# Substitutions in an antibody Fv modelled against an S1 motif domain

The target was the S1 motif domain of polyribonucleotide nucleotidyltransferase from Bdellovibrio bacteriovorus.

Target sequence: GKTYKGRIVKIAEFGAFVEILPNTQGLLHISEISNERVRAVSDVLKEGEIIDVKVLEVDRSGRVKLSRK

Starting Fv, numbered sequentially along each chain: VH: QVQLQQSGPRLVRPSQTLSLTCAISGDSITSSPSILSWIRQSPSRGLEWLGRTLYDRGPTNDYAVSVKSRITVNPDTSRNQFTLQLNSVTPEDTALYYCARVQFDSKILSKVKGFYWGQGTLVTVSS VL: QSALTQPASVSGSPGQSITISCTGTSSDIVDLNPVNWYQQHPDKAPKVLLYEVSKRASGVSSRFSGSKSGNTASLTISGLQAEDQADYHCSSATPSYERVFGGGTKLTVL

Co-folded model of the target and the binder:
């Protein structure tokens, strides 16, 4: 549940890939971007942008699940 | 070699539930993040995306509006497979059904590692 | 009804180049909702040729290239060969996270 600064490395229709630490990327699913409905990921996020994200889970390989809610 | 092998019934009666299975061999469903999808093809509607589970340590599902009230896509990591359930079928659900996987790299999640499709299962819905 | 329009058929002779268009009715094709292209031979599953508009899938010949301008994506096949005769599909994404396919294009090599 901790919050980190993350950089958007790629946008897809289902969400964004976010780098939060060196060699650590997570997927921010479109449903986790906002409490309000998001029409398209590209409407609210841009590649290269720095955002605040919450880490929901970390697996043993260091992969993370993310939210911006 | 990674392969997707489909199984399931070829004839289903109207109002019943269509259940299809897509088994993955040559790699684990959990080895890296993946999009696990079901797509169908018919002469009248062409290729039609039905839904997916984005599997990354757990499923996140998205379904086509046209079937959203009737569809479930379930990964089963213990059997290394994922399933399609489509409830209350009608003859309009007659189609060739495909499963597909888009696999991402386990280190650089944003990089696509591979694309895989099952062989297809022709399902007829009729009395 | 498909949100992506493709020509029903195109034809070309061996050695020529052909282009197949895929035109959307929404701005999703214009920027970050990437277009994929698929080749489908008779009685076979589709095969991904290109993803993210212009990236070739592993093992796909450099004769296949892709581009996008405005609401139209294009697949170009150069040095046309007999084995290129197949159906070609495009897909893109909607804001509702759905993947949608074009109606398909039958390529005939004469």
């Amino acid at each position: 549940g901790k919050t980190y600064k993350g950089r958007i490395v790629k946008i897809a229709e289902f969400g964004a890939f976010v780098e939060i630490l060196p060699n650590t990327q997570g997927l921010l699913h479109i449903s986790e971007i906002s409490n309000e409905r998001v029409r398209a990921v590209s409407d609210v996020l841009k590649e290269g942008e720095i955002i605040d994200v919450k880490v929901l889970e970390v697996d043993r390989s260091g992969r993370v699940k993310l939210s911006r809610k | 070699q990674v392969q997707l092998q489909q199984s399931g019934p070829r004839l289903v009666r109207p109002s019943q539930t269509l259940s299809l299975t897509c088994a993955i061999s040559g790699d684990s469903i959990t080895s890296s993040p993946s999009i696990l999808s079901w797509i169908r093809q018919s002469p009248s509607r062409g290729l039609e995306w039905l839904g997916r589970t984005l599997y990354d340590r757990g499923p996140t599902n998205d379904y086509a509006v046209s079937v959203k009230s009737r569809i479930t896509v379930n990964p089963d990591t213990s059997r290394n497979q994922f399933t399609l359930q489509l409830n209350s079928v009608t003859p309009e659900d007659t189609a060739l059904y495909y499963c597909a996987r888009v696999q991402f790299d386990s280190k650089i999640l944003s990089k696509v590692k591979g694309f895989y499709w099952g062989q297809g299962t022709l399902v007829t819905v009729s009395s | 009804q498909s949100a992506l329009t493709q020509p029903a058929s195109v034809s070309g002779s061996p050695g020529q180049s052909i282009t197949i268009s895929c035109t959307g009715t929404s701005s999703d094709i214009v920027d970050l909702n990437p277009v994929n292209w698929y080749q489908q031979h008779p009685d076979k599953a589709p095969k991904v040729l290109l993803y993210e508009v212009s990236k070739r899938a592993s093992g796909v010949s450099s004769r296949f290239s892709g581009s996008k301008s405005g609401n139209t994506a294009s697949l170009t096949i150069s040095g046309l060969q007999a084995e290129d005769q197949a159906d070609y599909h495009c897909s893109s994404a909607t804001p509702s996270y759905e993947r949608v396919f074009g109606g398909g294009t039958k390529l005939t090599v004469l």

All structures and outcomes reported here were computed predictions, not measurements.

## Heavy-chain P33->G + R52->W + T60->H

Heavy-chain P33->G + R52->W + T60->H gave weaker predicted binding than the starting design. P33 in CDR-H1 had rested on target R63, while in CDR-H2, R52 had grazed target E13 and F14 and T60 had met target H29. The mutant could not be placed reliably, so its contacts offered no explanation.

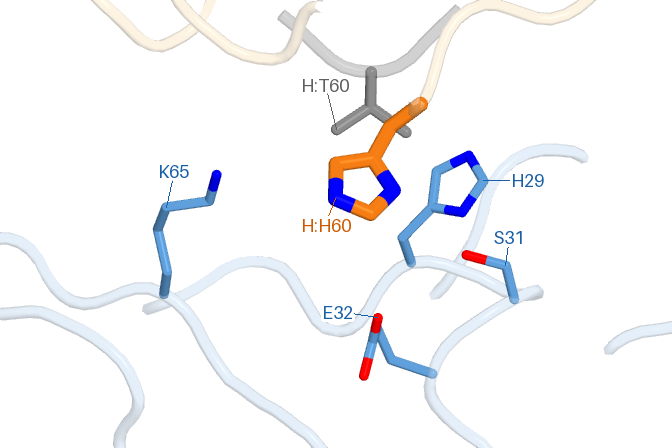
Heavy-chain T60->H overlaid on the earlier pose near target H29, S31, E32 and K65, with the old side chain gray, the new one orange and the target blue. Only one of the repeated predictions is pictured each time, with dashes for its possible hydrogen bonds; the text follows the consensus of the predictions, so the two can differ.

## Heavy-chain I35->V + S106->I

The predicted effect of heavy-chain I35->V + S106->I was neutral. The smaller valine in CDR-H1 still reached target F14, and isoleucine in CDR-H3 turned a glancing contact with target R63 into packing, without net benefit. The starting design remained the current lead.

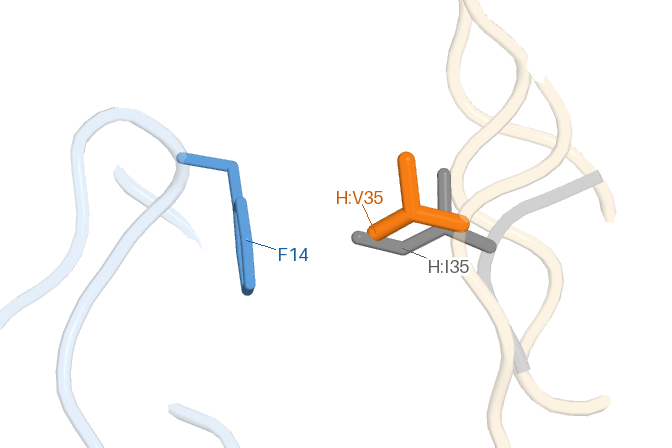
Heavy-chain I35->V beside target F14.

## Heavy-chain L54->M + F104->I

The heavy-chain L54->M + F104->I mutant was expected to be a weaker binder. L54 in CDR-H2 had covered target F14 and L27, and F104 in CDR-H3 had covered target F14 and F17. No dependable pose emerged, although a more flexible side chain and the loss of an aromatic ring may have loosened the fit to this hydrophobic patch.

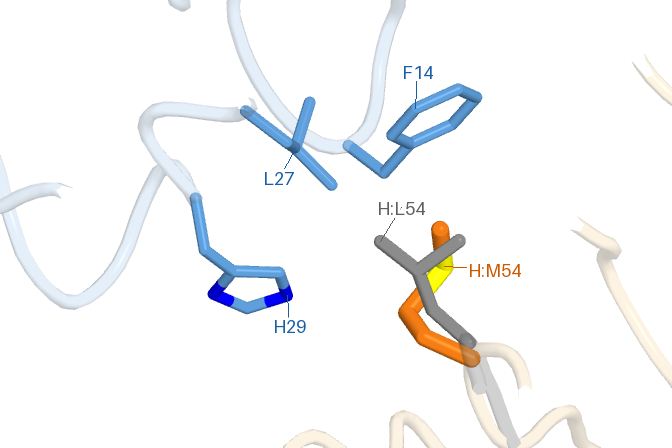
Heavy-chain L54->M overlaid on the earlier pose, with target F14, L27 and H29.

## Heavy-chain P33->L + light-chain Y97->R

Predicted binding was stronger with heavy-chain P33->L + light-chain Y97->R, and this mutant became the current lead. Leucine kept proline's contact with target R63 and extended to the hydrophobic strand residues F17 and L27. Arginine in CDR-L3 retained target I30 and added E13, whose negative charge plausibly suited it. Either substitution could have supplied the gain, which came although heavy-chain L54 lost target L27 and heavy-chain R57 lost target D59.

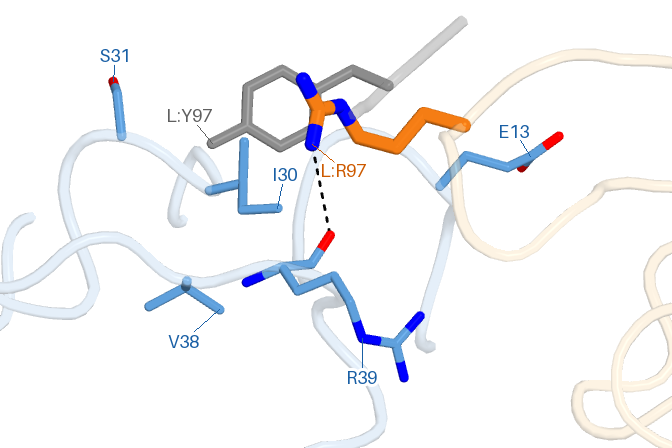
Light-chain Y97->R with target E13, I30, S31, V38 and R39.

## Heavy-chain L109->F + light-chain P95->E

Heavy-chain L109->F + light-chain P95->E had a negative predicted effect. L109 in CDR-H3 had lain across target F17, Q25, G26 and L27. Phenylalanine reached target R63 but gave up G26, L27 and a backbone hydrogen bond to Q25. Glutamate in CDR-L3 formed a salt bridge with target R39, which proline had only brushed, yet this did not rescue the pair.

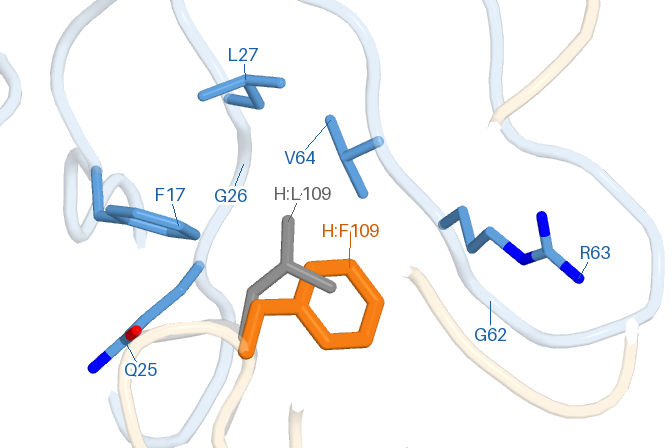
Heavy-chain L109->F among target F17, Q25, G26, L27 and R63.

## Heavy-chain D56->E

Heavy-chain D56->E strengthened predicted binding and was carried forward. The CDR-H2 aspartate had formed a salt bridge with target K65 but also sat near the like-charged target D59. Glutamate made no stable target contact, so relief of that repulsion may have outweighed the lost salt bridge.

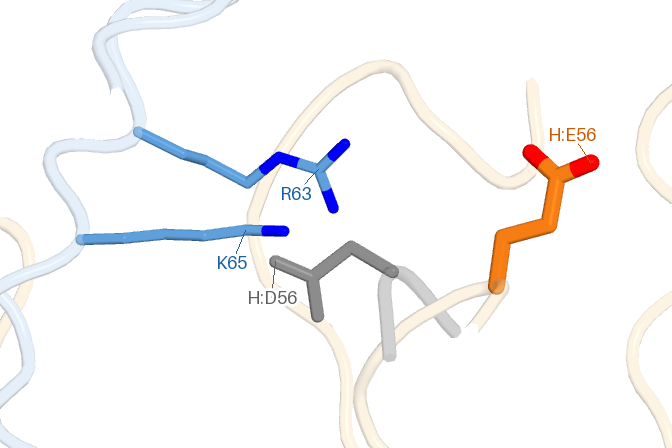
Heavy-chain D56->E near target R63 and K65.

## Light-chain P95->A

Light-chain P95->A left predicted binding about the same and was not kept. Proline had only skimmed the target loop at R39 and A40, and alanine skimmed R39. Contacts lost elsewhere, including that of heavy-chain F104 with target F14, carried no evident cost.

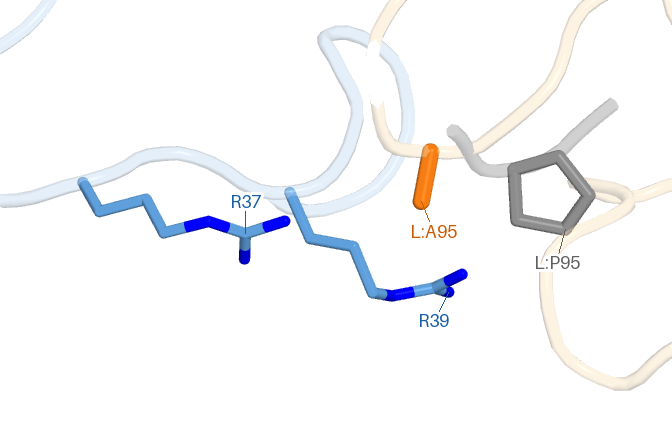
Light-chain P95->A near target R37 and R39.

## Heavy-chain L54->F + L109->W + light-chain R97->E

With heavy-chain L54->F + L109->W + light-chain R97->E, predicted binding was much weaker. Phenylalanine added target L27, but tryptophan lost target F17 and L27, and glutamate lost target E13. The pose also shifted. Crowding by the larger rings and repulsion between the two glutamates were both plausible causes, but could not be separated.

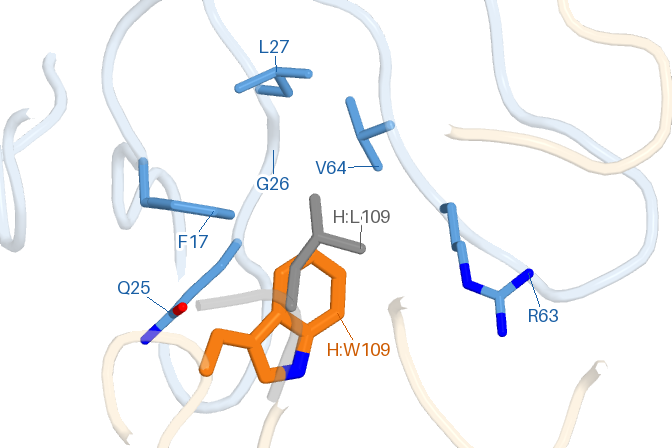
Heavy-chain L109->W among target F17, Q25, G26, L27 and R63.

## Heavy-chain P59->F + light-chain R97->Y

Heavy-chain P59->F + light-chain R97->Y had a strongly negative predicted effect. Restoring tyrosine preserved packing on target I30 but removed the contact with E13, consistent with a preference for arginine here. Neither residue at heavy-chain position 59 engaged the target steadily, although replacing proline could also have altered the shape of CDR-H2.

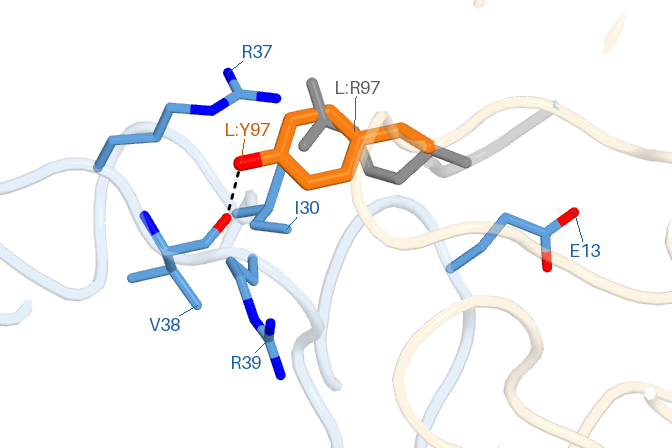
Light-chain R97->Y with target E13, I30, R37, V38 and R39.

## Heavy-chain S32->Y + L109->I

Heavy-chain S32->Y + L109->I was expected to bind about as well as the current lead, which was retained. Tyrosine in CDR-H1, like serine, scarcely reached target R63. Isoleucine lost target L27 and R63 but held F17, Q25 and G26 and made a backbone hydrogen bond to Q25, suggesting that an aliphatic side chain of leucine's size sufficed.

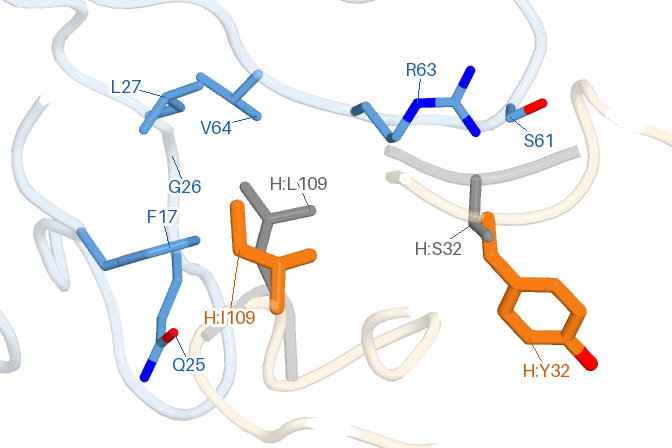
Heavy-chain S32->Y + L109->I with target F17, Q25, G26, L27 and R63.

## Heavy-chain E56->F + R57->T + light-chain T94->L

The heavy-chain E56->F + R57->T + light-chain T94->L mutant was expected to be a stronger binder and became the current lead. None of the replaced residues had held a lasting target contact. Phenylalanine now lay against target L27, R63, V64 and K65, where aliphatic groups and the long stems of basic residues could accommodate a ring. Threonine packed against target E57 and D59, while leucine in CDR-L3 stayed unengaged. The contacts pointed to the CDR-H2 pair, though no substitution was tested alone.

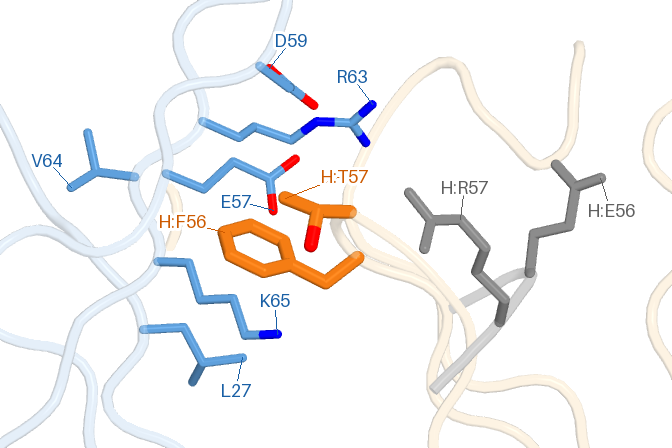
Heavy-chain E56->F + R57->T, with the old binder overlaid on the new pose, beside target L27, E57, D59, R63, V64 and K65.

## Light-chain P34->F

The predicted effect of light-chain P34->F was positive, and the substitution joined the current lead. Proline in CDR-L1 had hardly reached target E13, whereas phenylalanine spread over I11, A12 and E13, probably filling unused space where a strand gave way to a loop. Heavy-chain L33 and F104 also gained contact with target F14, although heavy-chain T60 lost a hydrogen bond to target H29.

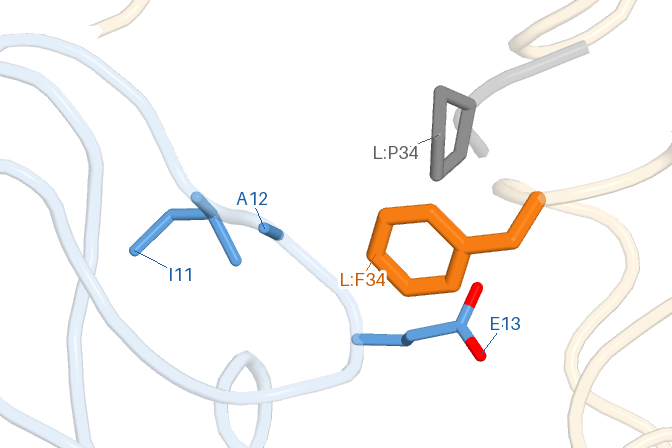
Light-chain P34->F beside target I11, A12 and E13.

## Light-chain N33->D

Predicted binding was essentially unchanged by light-chain N33->D, which was not adopted. Neither side chain at this CDR-L1 position made a persistent target contact, so the added charge had no obvious partner.

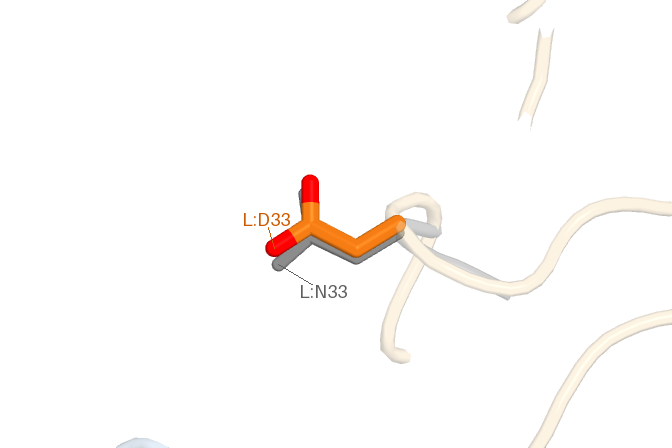
Light-chain N33->D, with no target residue near enough to draw.

## Heavy-chain T57->K + F104->W + light-chain F34->R

Heavy-chain T57->K + F104->W + light-chain F34->R was expected to give a much weaker binder. Lysine formed a salt bridge with target E32 and touched L56, but abandoned threonine's hydrogen bond to target E57 and its packing on E57, D59 and R63. Neighbouring heavy-chain F56 left target R63 and V64 for H29 and E32. Arginine traded the light-chain ring's broad packing for a hydrogen bond to the backbone of target I11. Tryptophan kept target F14 and F17, making the other substitutions the likelier causes.

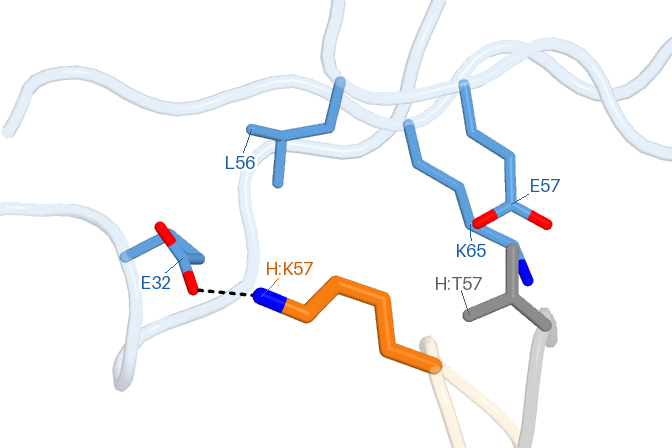
Heavy-chain T57->K, with the old binder overlaid on the new pose, near target E32, L56, E57 and K65.

## Light-chain D28->I

Light-chain D28->I had a neutral predicted effect and was set aside. A backbone hydrogen bond from this CDR-L1 position to target R39 disappeared without replacement, suggesting that it had contributed little.

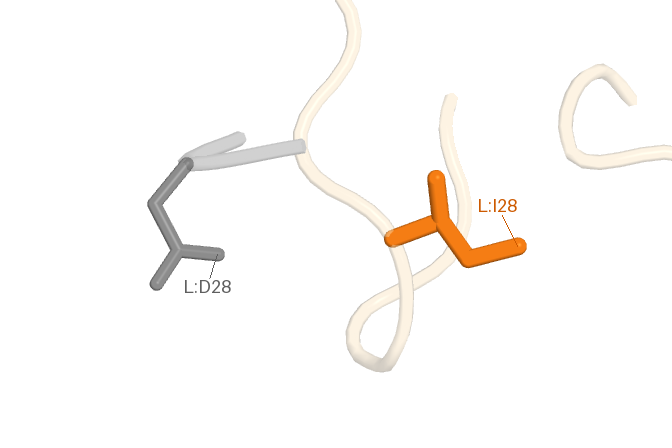
Light-chain D28->I, with the old binder overlaid on the new pose and no target residue within drawing range.

## Heavy-chain S32->A + R52->N + T57->V

Heavy-chain S32->A + R52->N + T57->V weakened predicted binding. Asparagine removed the salt bridge between heavy-chain R52 and target E13. Valine preserved threonine's packing and added target K65, but lacked the hydroxyl to hydrogen-bond with target E57. Either polar loss could have mattered, whereas alanine, like serine, only grazed target R63.

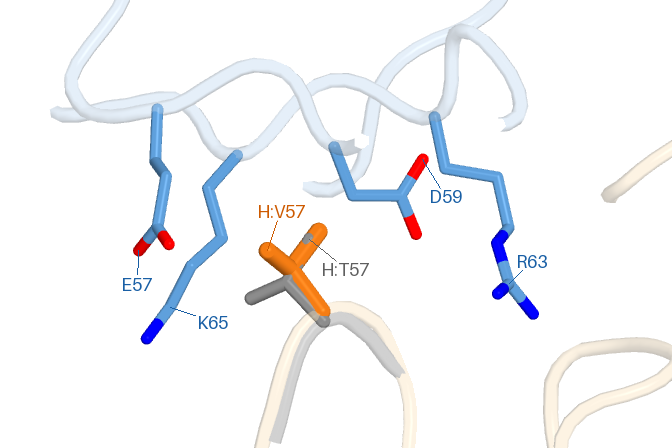
Heavy-chain T57->V with target E57, D59, R63 and K65.

## Heavy-chain T30->Y

Heavy-chain T30->Y made no appreciable difference to predicted binding, and the current lead stood. This CDR-H1 position kept its backbone hydrogen bond to target R63, which apparently did not depend on the threonine side chain.

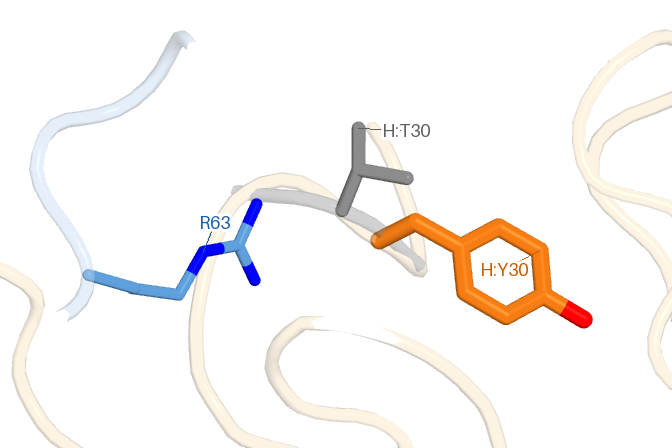
Heavy-chain T30->Y beside target R63.

## Heavy-chain P33->L + D56->F + R57->T + light-chain P34->F + T94->L + Y97->R

The best design combined these six substitutions. Its modelled interface was confident, and its predicted binding was much stronger than that of the starting Fv.

Final sequence: VH: QVQLQQSGPRLVRPSQTLSLTCAISGDSITSSLSILSWIRQSPSRGLEWLGRTLYFTGPTNDYAVSVKSRITVNPDTSRNQFTLQLNSVTPEDTALYYCARVQFDSKILSKVKGFYWGQGTLVTVSS VL: QSALTQPASVSGSPGQSITISCTGTSSDIVDLNFVNWYQQHPDKAPKVLLYEVSKRASGVSSRFSGSKSGNTASLTISGLQAEDQADYHCSSALPSRERVFGGGTKLTVL

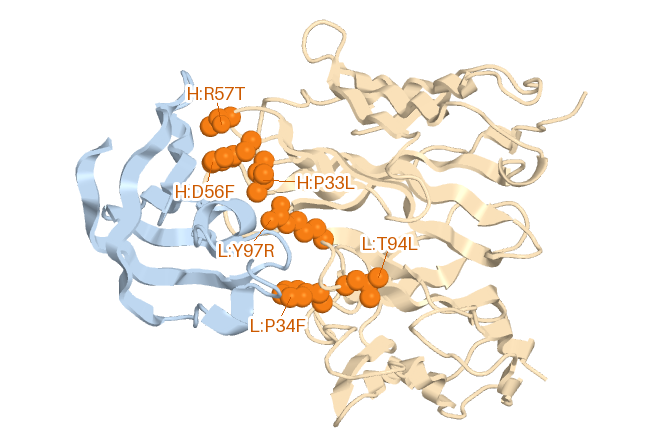
The final complex, with the target pale blue, the binder pale orange and side chains that differ from the start shown as orange spheres.

The predictions favored hydrophobic coverage of target F14 and F17, shared among heavy-chain L33, I35, L54, F104 and L109, with leucine or isoleucine acceptable at position 109. They also favored extending that surface with aromatic rings: light-chain F34 over target I11 to E13 and, less certainly, heavy-chain F56 against target L27, R63 and V64.

Around this core, the preferred designs placed light-chain R97 and R99 and heavy-chain R52 near the acidic target E13, and the small hydroxyl side chain of heavy-chain T57 against target E57. Heavy-chain S110 hydrogen-bonded to target K10 and Q25 but was never varied.

The predictions argued against aspartate at heavy-chain position 56, close to target D59. On the evidence of combined mutants only, they also disfavored aromatic bulk at heavy-chain position 109, removing arginines near target E13, and long basic side chains in place of heavy-chain T57 and light-chain F34. New salt bridges did not compensate when established packing and hydrogen bonds were lost.